Q: The target is a DUF86 domain-containing protein from Methylococcaceae.

Target sequence: MSQMLLQTIEEAGVAVLTLCEGIEESEFAKSRLTRQEVCRQLGILGVAAHGLAPSMQAALPEIDWASWSNMAESEAKDNPRLWQVISVLVPETLMWLRVYRNQQPELFRTASV

Starting antibody Fv: VH: DVQLQESGPSLVKPSQTLSLTCSVTGDPLKYAGWSWIRKFPGNRLEYMGYVTYFGDTYYNPSLKSRISITRDTSKNQYYLDLNSVTTEDTATYYCANLPGLYWGQGTLVTVSA VL: DIVLTQSPATLSVTPGNSVSLSCRASQSVSNKLHWYQQKSHESPRLLIKAATTRLSGIPSRFSGSGSGTDFTLSINSVETEDFGMYFCQQENSWPYTFGGGTKLEIK

A model of the two together, with the target as the first chain:
Amino acid sequence: MSQMLLQTIEEAGVAVLTLCEGIEESEFAKSRLTRQEVCRQLGILGVAAHGLAPSMQAALPEIDWASWSNMAESEAKDNPRLWQVISVLVPETLMWLRVYRNQQPELFRTASV
Amino acid sequence: DVQLQESGPSLVKPSQTLSLTCSVTGDPLKYAGWSWIRKFPGNRLEYMGYVTYFGDTYYNPSLKSRISITRDTSKNQYYLDLNSVTTEDTATYYCANLPGLYWGQGTLVTVSA
Amino acid sequence: DIVLTQSPATLSVTPGNSVSLSCRASQSVSNKLHWYQQKSHESPRLLIKAATTRLSGIPSRFSGSGSGTDFTLSINSVETEDFGMYFCQQENSWPYTFGGGTKLEIK
Repeated sequence: MSQMLLQTIEEAGVAVLTLCEGIEESEFAKSRLTRQEVCRQLGILGVAAHGLAPSMQAALPEIDWASWSNMAESEAKDNPRLWQVISVLVPETLMWLRVYRNQQPELFRTASV
Repeated sequence: DVQLQESGPSLVKPSQTLSLTCSVTGDPLKYAGWSWIRKFPGNRLEYMGYVTYFGDTYYNPSLKSRISITRDTSKNQYYLDLNSVTTEDTATYYCANLPGLYWGQGTLVTVSA
Repeated sequence: DIVLTQSPATLSVTPGNSVSLSCRASQSVSNKLHWYQQKSHESPRLLIKAATTRLSGIPSRFSGSGSGTDFTLSINSVETEDFGMYFCQQENSWPYTFGGGTKLEIK
């Protein structure tokens, strides 16, 4: 089950990056449909992060689990620093998932083998 | 097997532009943002600036229009230009990924007439 | 800019003893405070992220505590490889800033 949650986190994060690829912050601020879908994906990420067992979060300690566990779709919509979440926190989280997938693939494998 | 390597001149004359390159190898850093940090004689560290995955740049106000951080993602290279240097810019310059897990070995740059 | 004040500037300790290093911020940085170690001729090494989170591969004798303006790095049973400089860094407000460092040296 934790492997499915990690996969959900990764997929939601990649969806956010894909939605924002090639656009600037000012364009993002004006695009209601893009902001709506980004916030929905951040909410999915937050629910999955909140659902991870504390032992799994401790196994990937560099990820900011506290920030993600408090990420609801409505909180994302009202976040004045939403672009920083998109441009810094999401990529950082995905980077750590790649590091751990390469160094400790067993964390990602037990349900999918 | 992530490696960061700073390269560039070790001696620069006052009023010239200091130009450094950070070369990065290692697959887990695909989503990373990149920072330039310097350490002055006397062990004072200064966070100079960073560039995000989307190419957004943030510069320390103390450096204002003197600093430029750019990148070539096809070469995995990140660049620092610091214009109009003085002897006070003598320092060891480091590149690091944005969460600060991986650092280059540092390169000492001396600004001297 | 948020000023980070580290104390003491130098801390002399006999290996095997425990120490605490202080970092105080001029205004709240929430939990966005990080601890780095830098030994002679080495690059900084991130030890503790977000005040309390020890990174993978960092020995369990290192721990961080605090929030807001007062932060502590504790080293239980100091070992000879622990001697060097320790810096705190805040990531709450741009520009990010470092403390002045604490030198941990053998007594």

A: All structures and binding changes here are computed by a model, not measured.

Q: Numbering each chain sequentially, the first edit is heavy P28→S in CDR-H1, where proline rests on target V99. What happens?

A: It is predicted to be harmless, and the starting design remains the current lead. Serine keeps that contact and hydrogen-bonds to target N102, for no net gain.

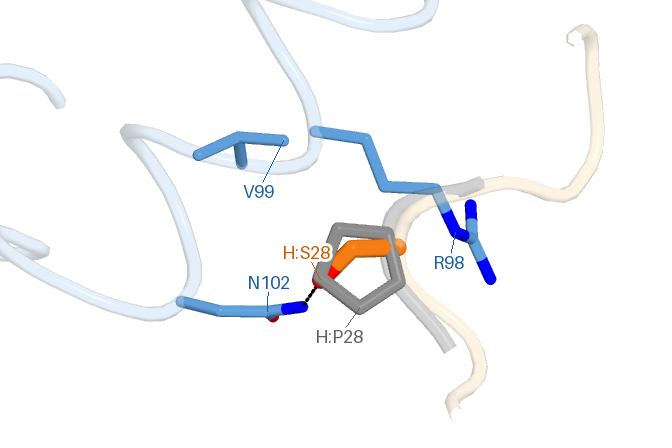
Heavy P28→S near target R98, V99 and N102, with old side chains gray, new ones orange and the target blue. In every panel, a dashed line is a polar contact in that particular model; the text counts only contacts that most of the models share.

Q: And heavy T52→H in CDR-H2, where threonine grazes target S87 and V88?

A: Predicted affinity is lower. Histidine makes no closer contact, and heavy D56 loses its hydrogen bond to target W83. The larger ring may displace its neighbors.

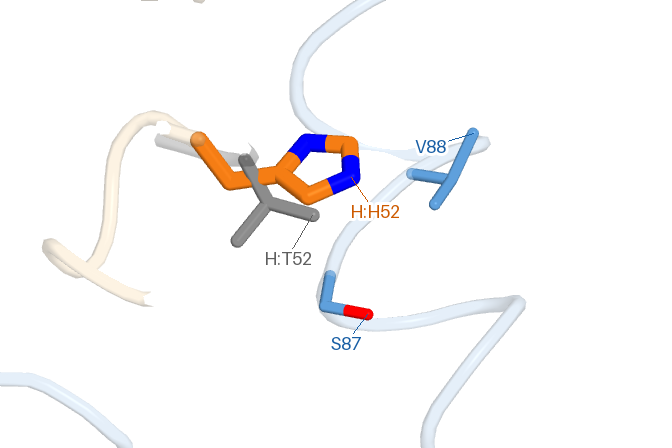
Heavy T52→H beside target S87 and V88.

Q: The next mutant combines heavy P28→N, Y50→D and N97→V. The proline meets target V99, while the other two brush target Q84 and M95, respectively.

A: The combination is predicted to be harmful. Asparagine adds contact with target R98, but the other new residues make no lasting contact, and heavy D27 loses its salt bridge to R98. No single edit can be blamed.

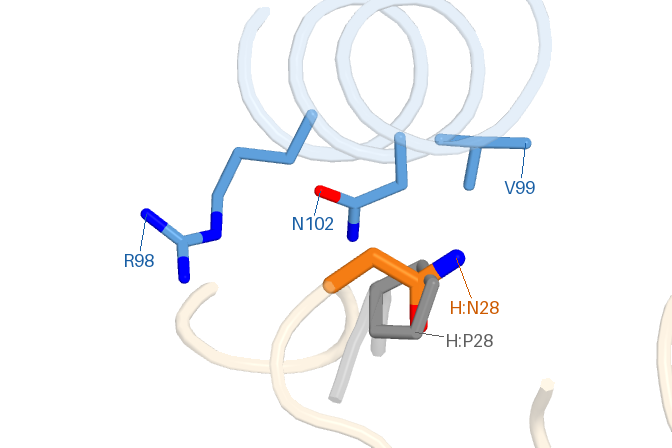
Heavy P28→N with target R98, V99 and N102.

Q: What about heavy A32→K, heavy N97→Q and light L55→F? Both heavy residues skim target M95, and the leucine lies against target E62.

A: This mutant is far less likely to bind, by the model, which cannot place it reliably. All three side chains grow, so crowding is possible.

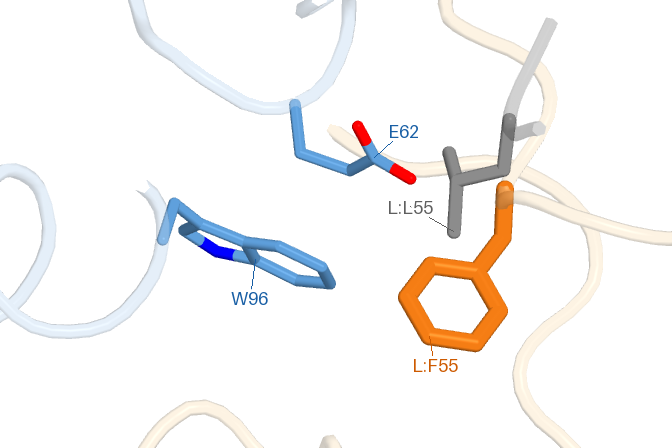
Light L55→F near target E62 and W96.

Q: Heavy D27 forms a salt bridge and a backbone hydrogen bond with target R98. How does heavy D27→Q fare?

A: It is predicted to be strongly deleterious, leaving no dependable binding arrangement. Glutamine is longer and uncharged, which suggests that pairing an acid with this arginine anchors the loop.

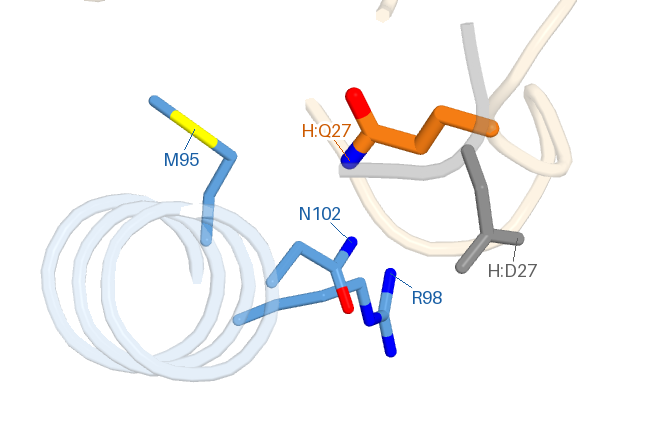
Heavy D27→Q with target M95, R98 and N102.

Q: Next come heavy Y53→E, light L55→N and light N92→Q. These positions touch target L17 and P91, target E62, and, faintly, target R81.

A: Predicted affinity is much lower, and the complex is uncertain. Putting a charge against nonpolar L17 and P91 could be costly, but that edit is not isolated.

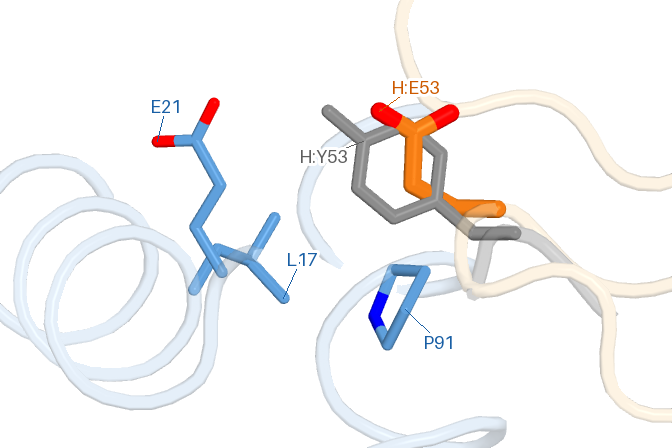
Heavy Y53→E near target L17, E21 and P91.

Q: In CDR-H3, heavy P99 sits against target E92 and M95. What does heavy P99→F do?

A: It is predicted to be helpful and becomes the current lead. Phenylalanine keeps both contacts and reaches target P91, probably covering more of the helix's nonpolar surface. Heavy D27 also gains a hydrogen bond to target N102.

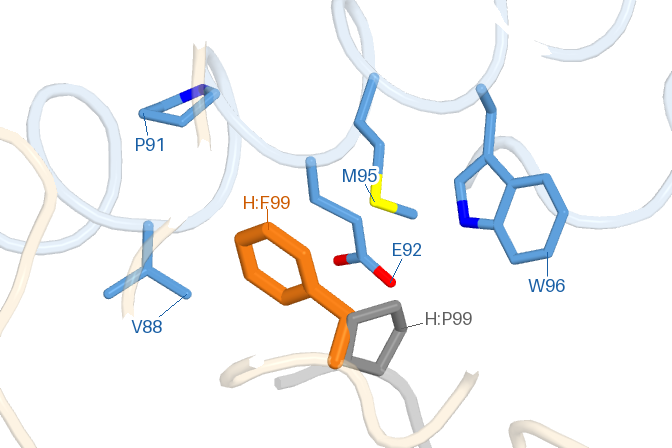
Heavy P99→F among target V88, P91, E92, M95 and W96.

Q: On that lead, how about heavy Y53→R, where tyrosine leans on target L17?

A: The model finds it less likely to bind. Arginine still touches L17 and adds a salt bridge to target E21, but that apparently cannot replace an aromatic ring.

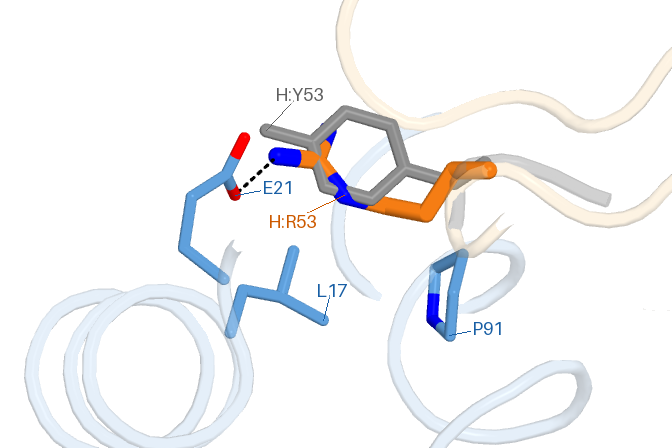
Heavy Y53→R beside target L17, E21 and P91.

Q: Now heavy D27→E, F54→R and L101→V together. The aspartate hydrogen-bonds to target N102, the phenylalanine nestles among target L17, C20, E21, W83, I86 and S87, and the leucine meets target W96.

A: They are predicted to be very harmful, with no trustworthy complex. Arginine may suit that largely hydrophobic patch poorly, though either other edit could contribute.

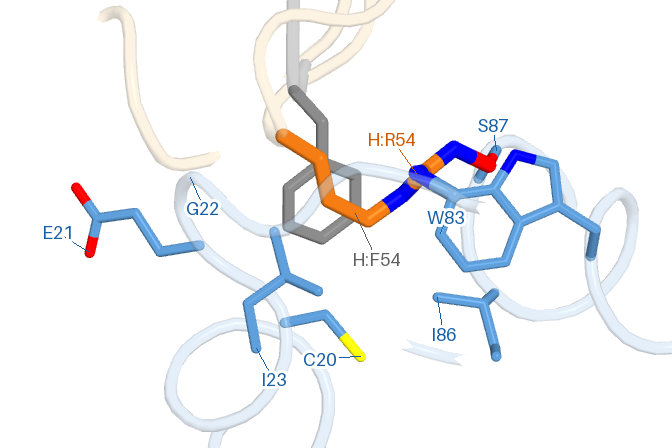
Heavy F54→R with target C20, E21, G22, I23, W83, I86 and S87.

Q: Heavy T52 rests on target S87 in the current lead. What of heavy T52→S?

A: Predicted affinity drops. Without the methyl group, serine has no consistent target contact. Since histidine also fares worse, threonine seems to be the size that fits.

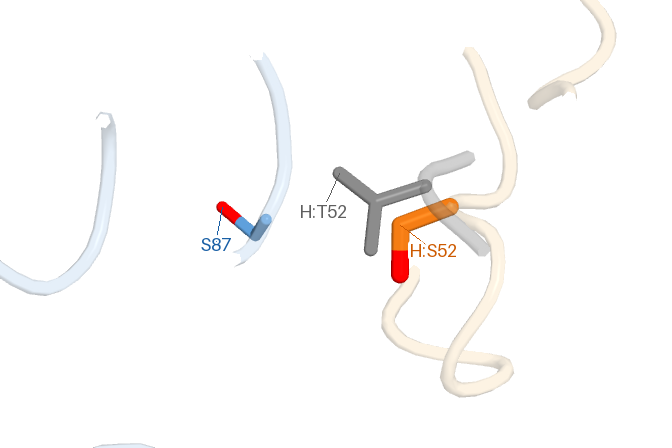
Heavy T52→S next to target S87.

Q: And heavy N97→Y in CDR-H3, where asparagine only grazes target M95?

A: By the model, binding is much less likely. Tyrosine gets no better hold, while heavy F99 loses target P91 and M95. The bulky ring may reshape the loop.

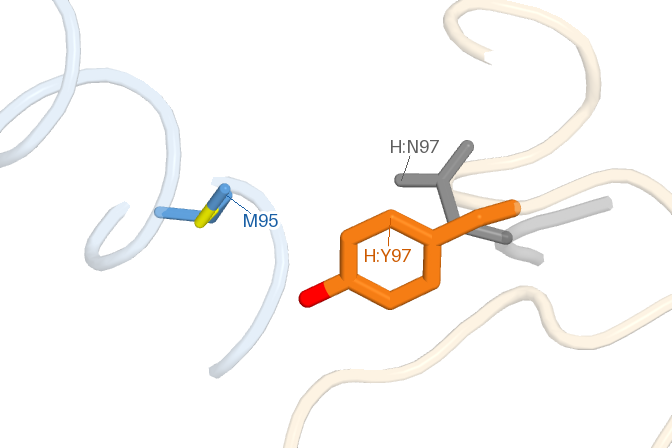
Heavy N97→Y near target M95.

Q: Further along that loop, heavy L101 contacts target W96. What does heavy L101→Y bring?

A: It is predicted to be beneficial and joins heavy F99 in the current lead. Tyrosine stays against W96, and light K49 gains a hydrogen bond to the backbone of target E62. A broad ring plausibly matches tryptophan better than leucine does.

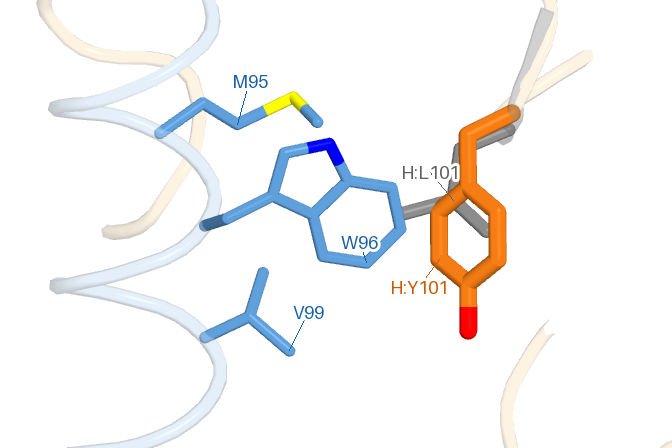
Heavy L101→Y with target M95, W96 and V99.

Q: What about heavy P28→F, with proline now touching target R98 and V99?

A: The edit is predicted to be neutral, so the lead stands. Phenylalanine touches the same residues, while other contacts come and go. Given the serine result, this position looks tolerant.

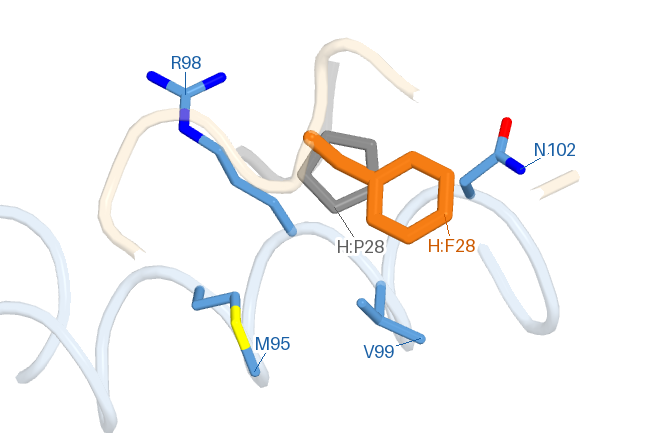
Heavy P28→F near target M95, R98, V99 and N102.

Q: Heavy F99 lies across target V88, P91, E92 and M95. How does heavy F99→Y compare?

A: Predicted affinity is about the same, and phenylalanine stays. Tyrosine hydrogen-bonds to the backbone of V88 and E92 but loses P91, and light T53 and L55 lose contacts too. These shifts may cancel.

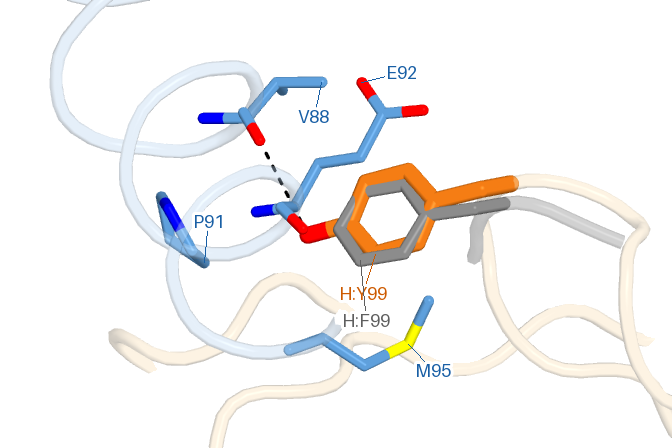
Heavy F99→Y among target V88, P91, E92 and M95.

Q: Consider heavy D27→H, T52→S and Y53→H. The aspartate bonds to target R98 and N102, threonine touches target S87, and tyrosine contacts target L17 while hydrogen-bonding to target E21.

A: The set is predicted to be severely deleterious, and its placement is unreliable. It removes the acid and the threonine methyl, both costly losses earlier, so the effect of heavy H53 is unknown.

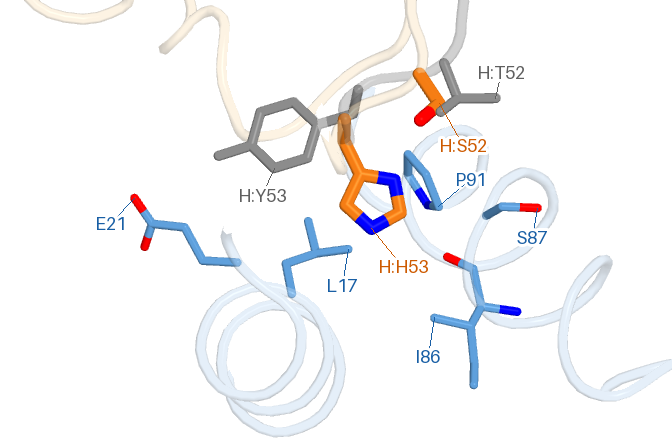
Heavy Y53→H and T52→S with target L17, E21, I86, S87 and P91.

Q: And heavy Y53→F, F54→N and L98→Q? The tyrosine meets target L17 and E21, the phenylalanine covers target L17, C20, W83, I86 and S87, and the leucine touches target V88.

A: Predicted affinity is higher, and all three enter the current lead. Heavy F53 takes over L17, C20, I86 and S87. Heavy N54 touches W83 and hydrogen-bonds to the backbone of target I23, while heavy Q98 bonds to the backbone of S87. Heavy Y31 also gains a hydrogen bond to target T18. Keeping a ring on the patch while adding bonds around it may explain the gain, but the credit cannot be divided.

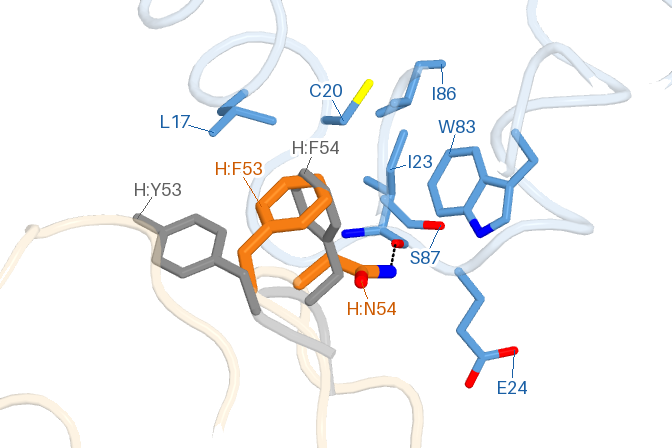
Heavy F54→N and Y53→F with target L17, C20, I23, E24, W83, I86 and S87.

Q: With heavy F53 against target L17, C20, I86 and S87, what does heavy F53→L do?

A: It is predicted to be harmful. Leucine keeps L17 and picks up target P91 but leaves the rest, and heavy Y31 loses its bond to target T18. Hydrophobicity alone seems insufficient without the ring's reach.

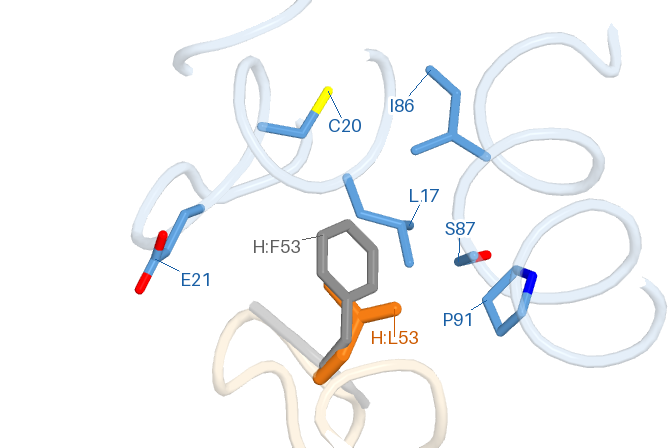
Heavy F53→L near target L17, C20, E21, I86, S87 and P91.

Q: Which design is best overall?

A: The one carrying heavy Y53→F, F54→N, L98→Q, P99→F and L101→Y. Its predicted affinity is far higher than at the start, and its interface is modelled with confidence.

Final sequence: VH: DVQLQESGPSLVKPSQTLSLTCSVTGDPLKYAGWSWIRKFPGNRLEYMGYVTFNGDTYYNPSLKSRISITRDTSKNQYYLDLNSVTTEDTATYYCANQFGYYWGQGTLVTVSA VL: DIVLTQSPATLSVTPGNSVSLSCRASQSVSNKLHWYQQKSHESPRLLIKAATTRLSGIPSRFSGSGSGTDFTLSINSVETEDFGMYFCQQENSWPYTFGGGTKLEIK

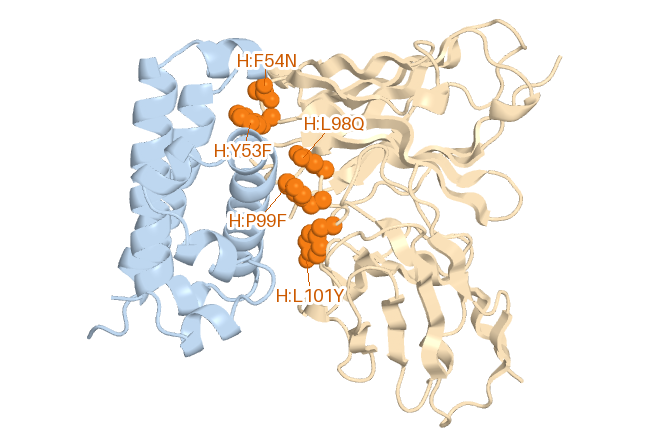
The final complex, with the target pale blue, the antibody pale orange and changed side chains as orange spheres.

Q: What does this target want from a binder?

A: The predictions favor aromatic rings at three sites: phenylalanine at heavy 53 against target L17, C20, I86 and S87; phenylalanine or tyrosine at heavy 99 against target V88, E92 and M95; and tyrosine at heavy 101 against target W96. They also favor aspartate at heavy 27, paired with target R98, and threonine at heavy 52.

Heavy N54 and Q98 supply amides for the target's backbone, though their benefit appears only together with heavy F53. The best design also keeps heavy Y31 at target L17, T18 and E21, and light K49 at target E62 and E92. Heavy 28 accepts either serine or phenylalanine.

The predictions argue against removing the charge at heavy 27, putting a bulky ring at heavy 97, resizing heavy 52, or trading the ring at heavy 53 for leucine or arginine, even when that adds a salt bridge.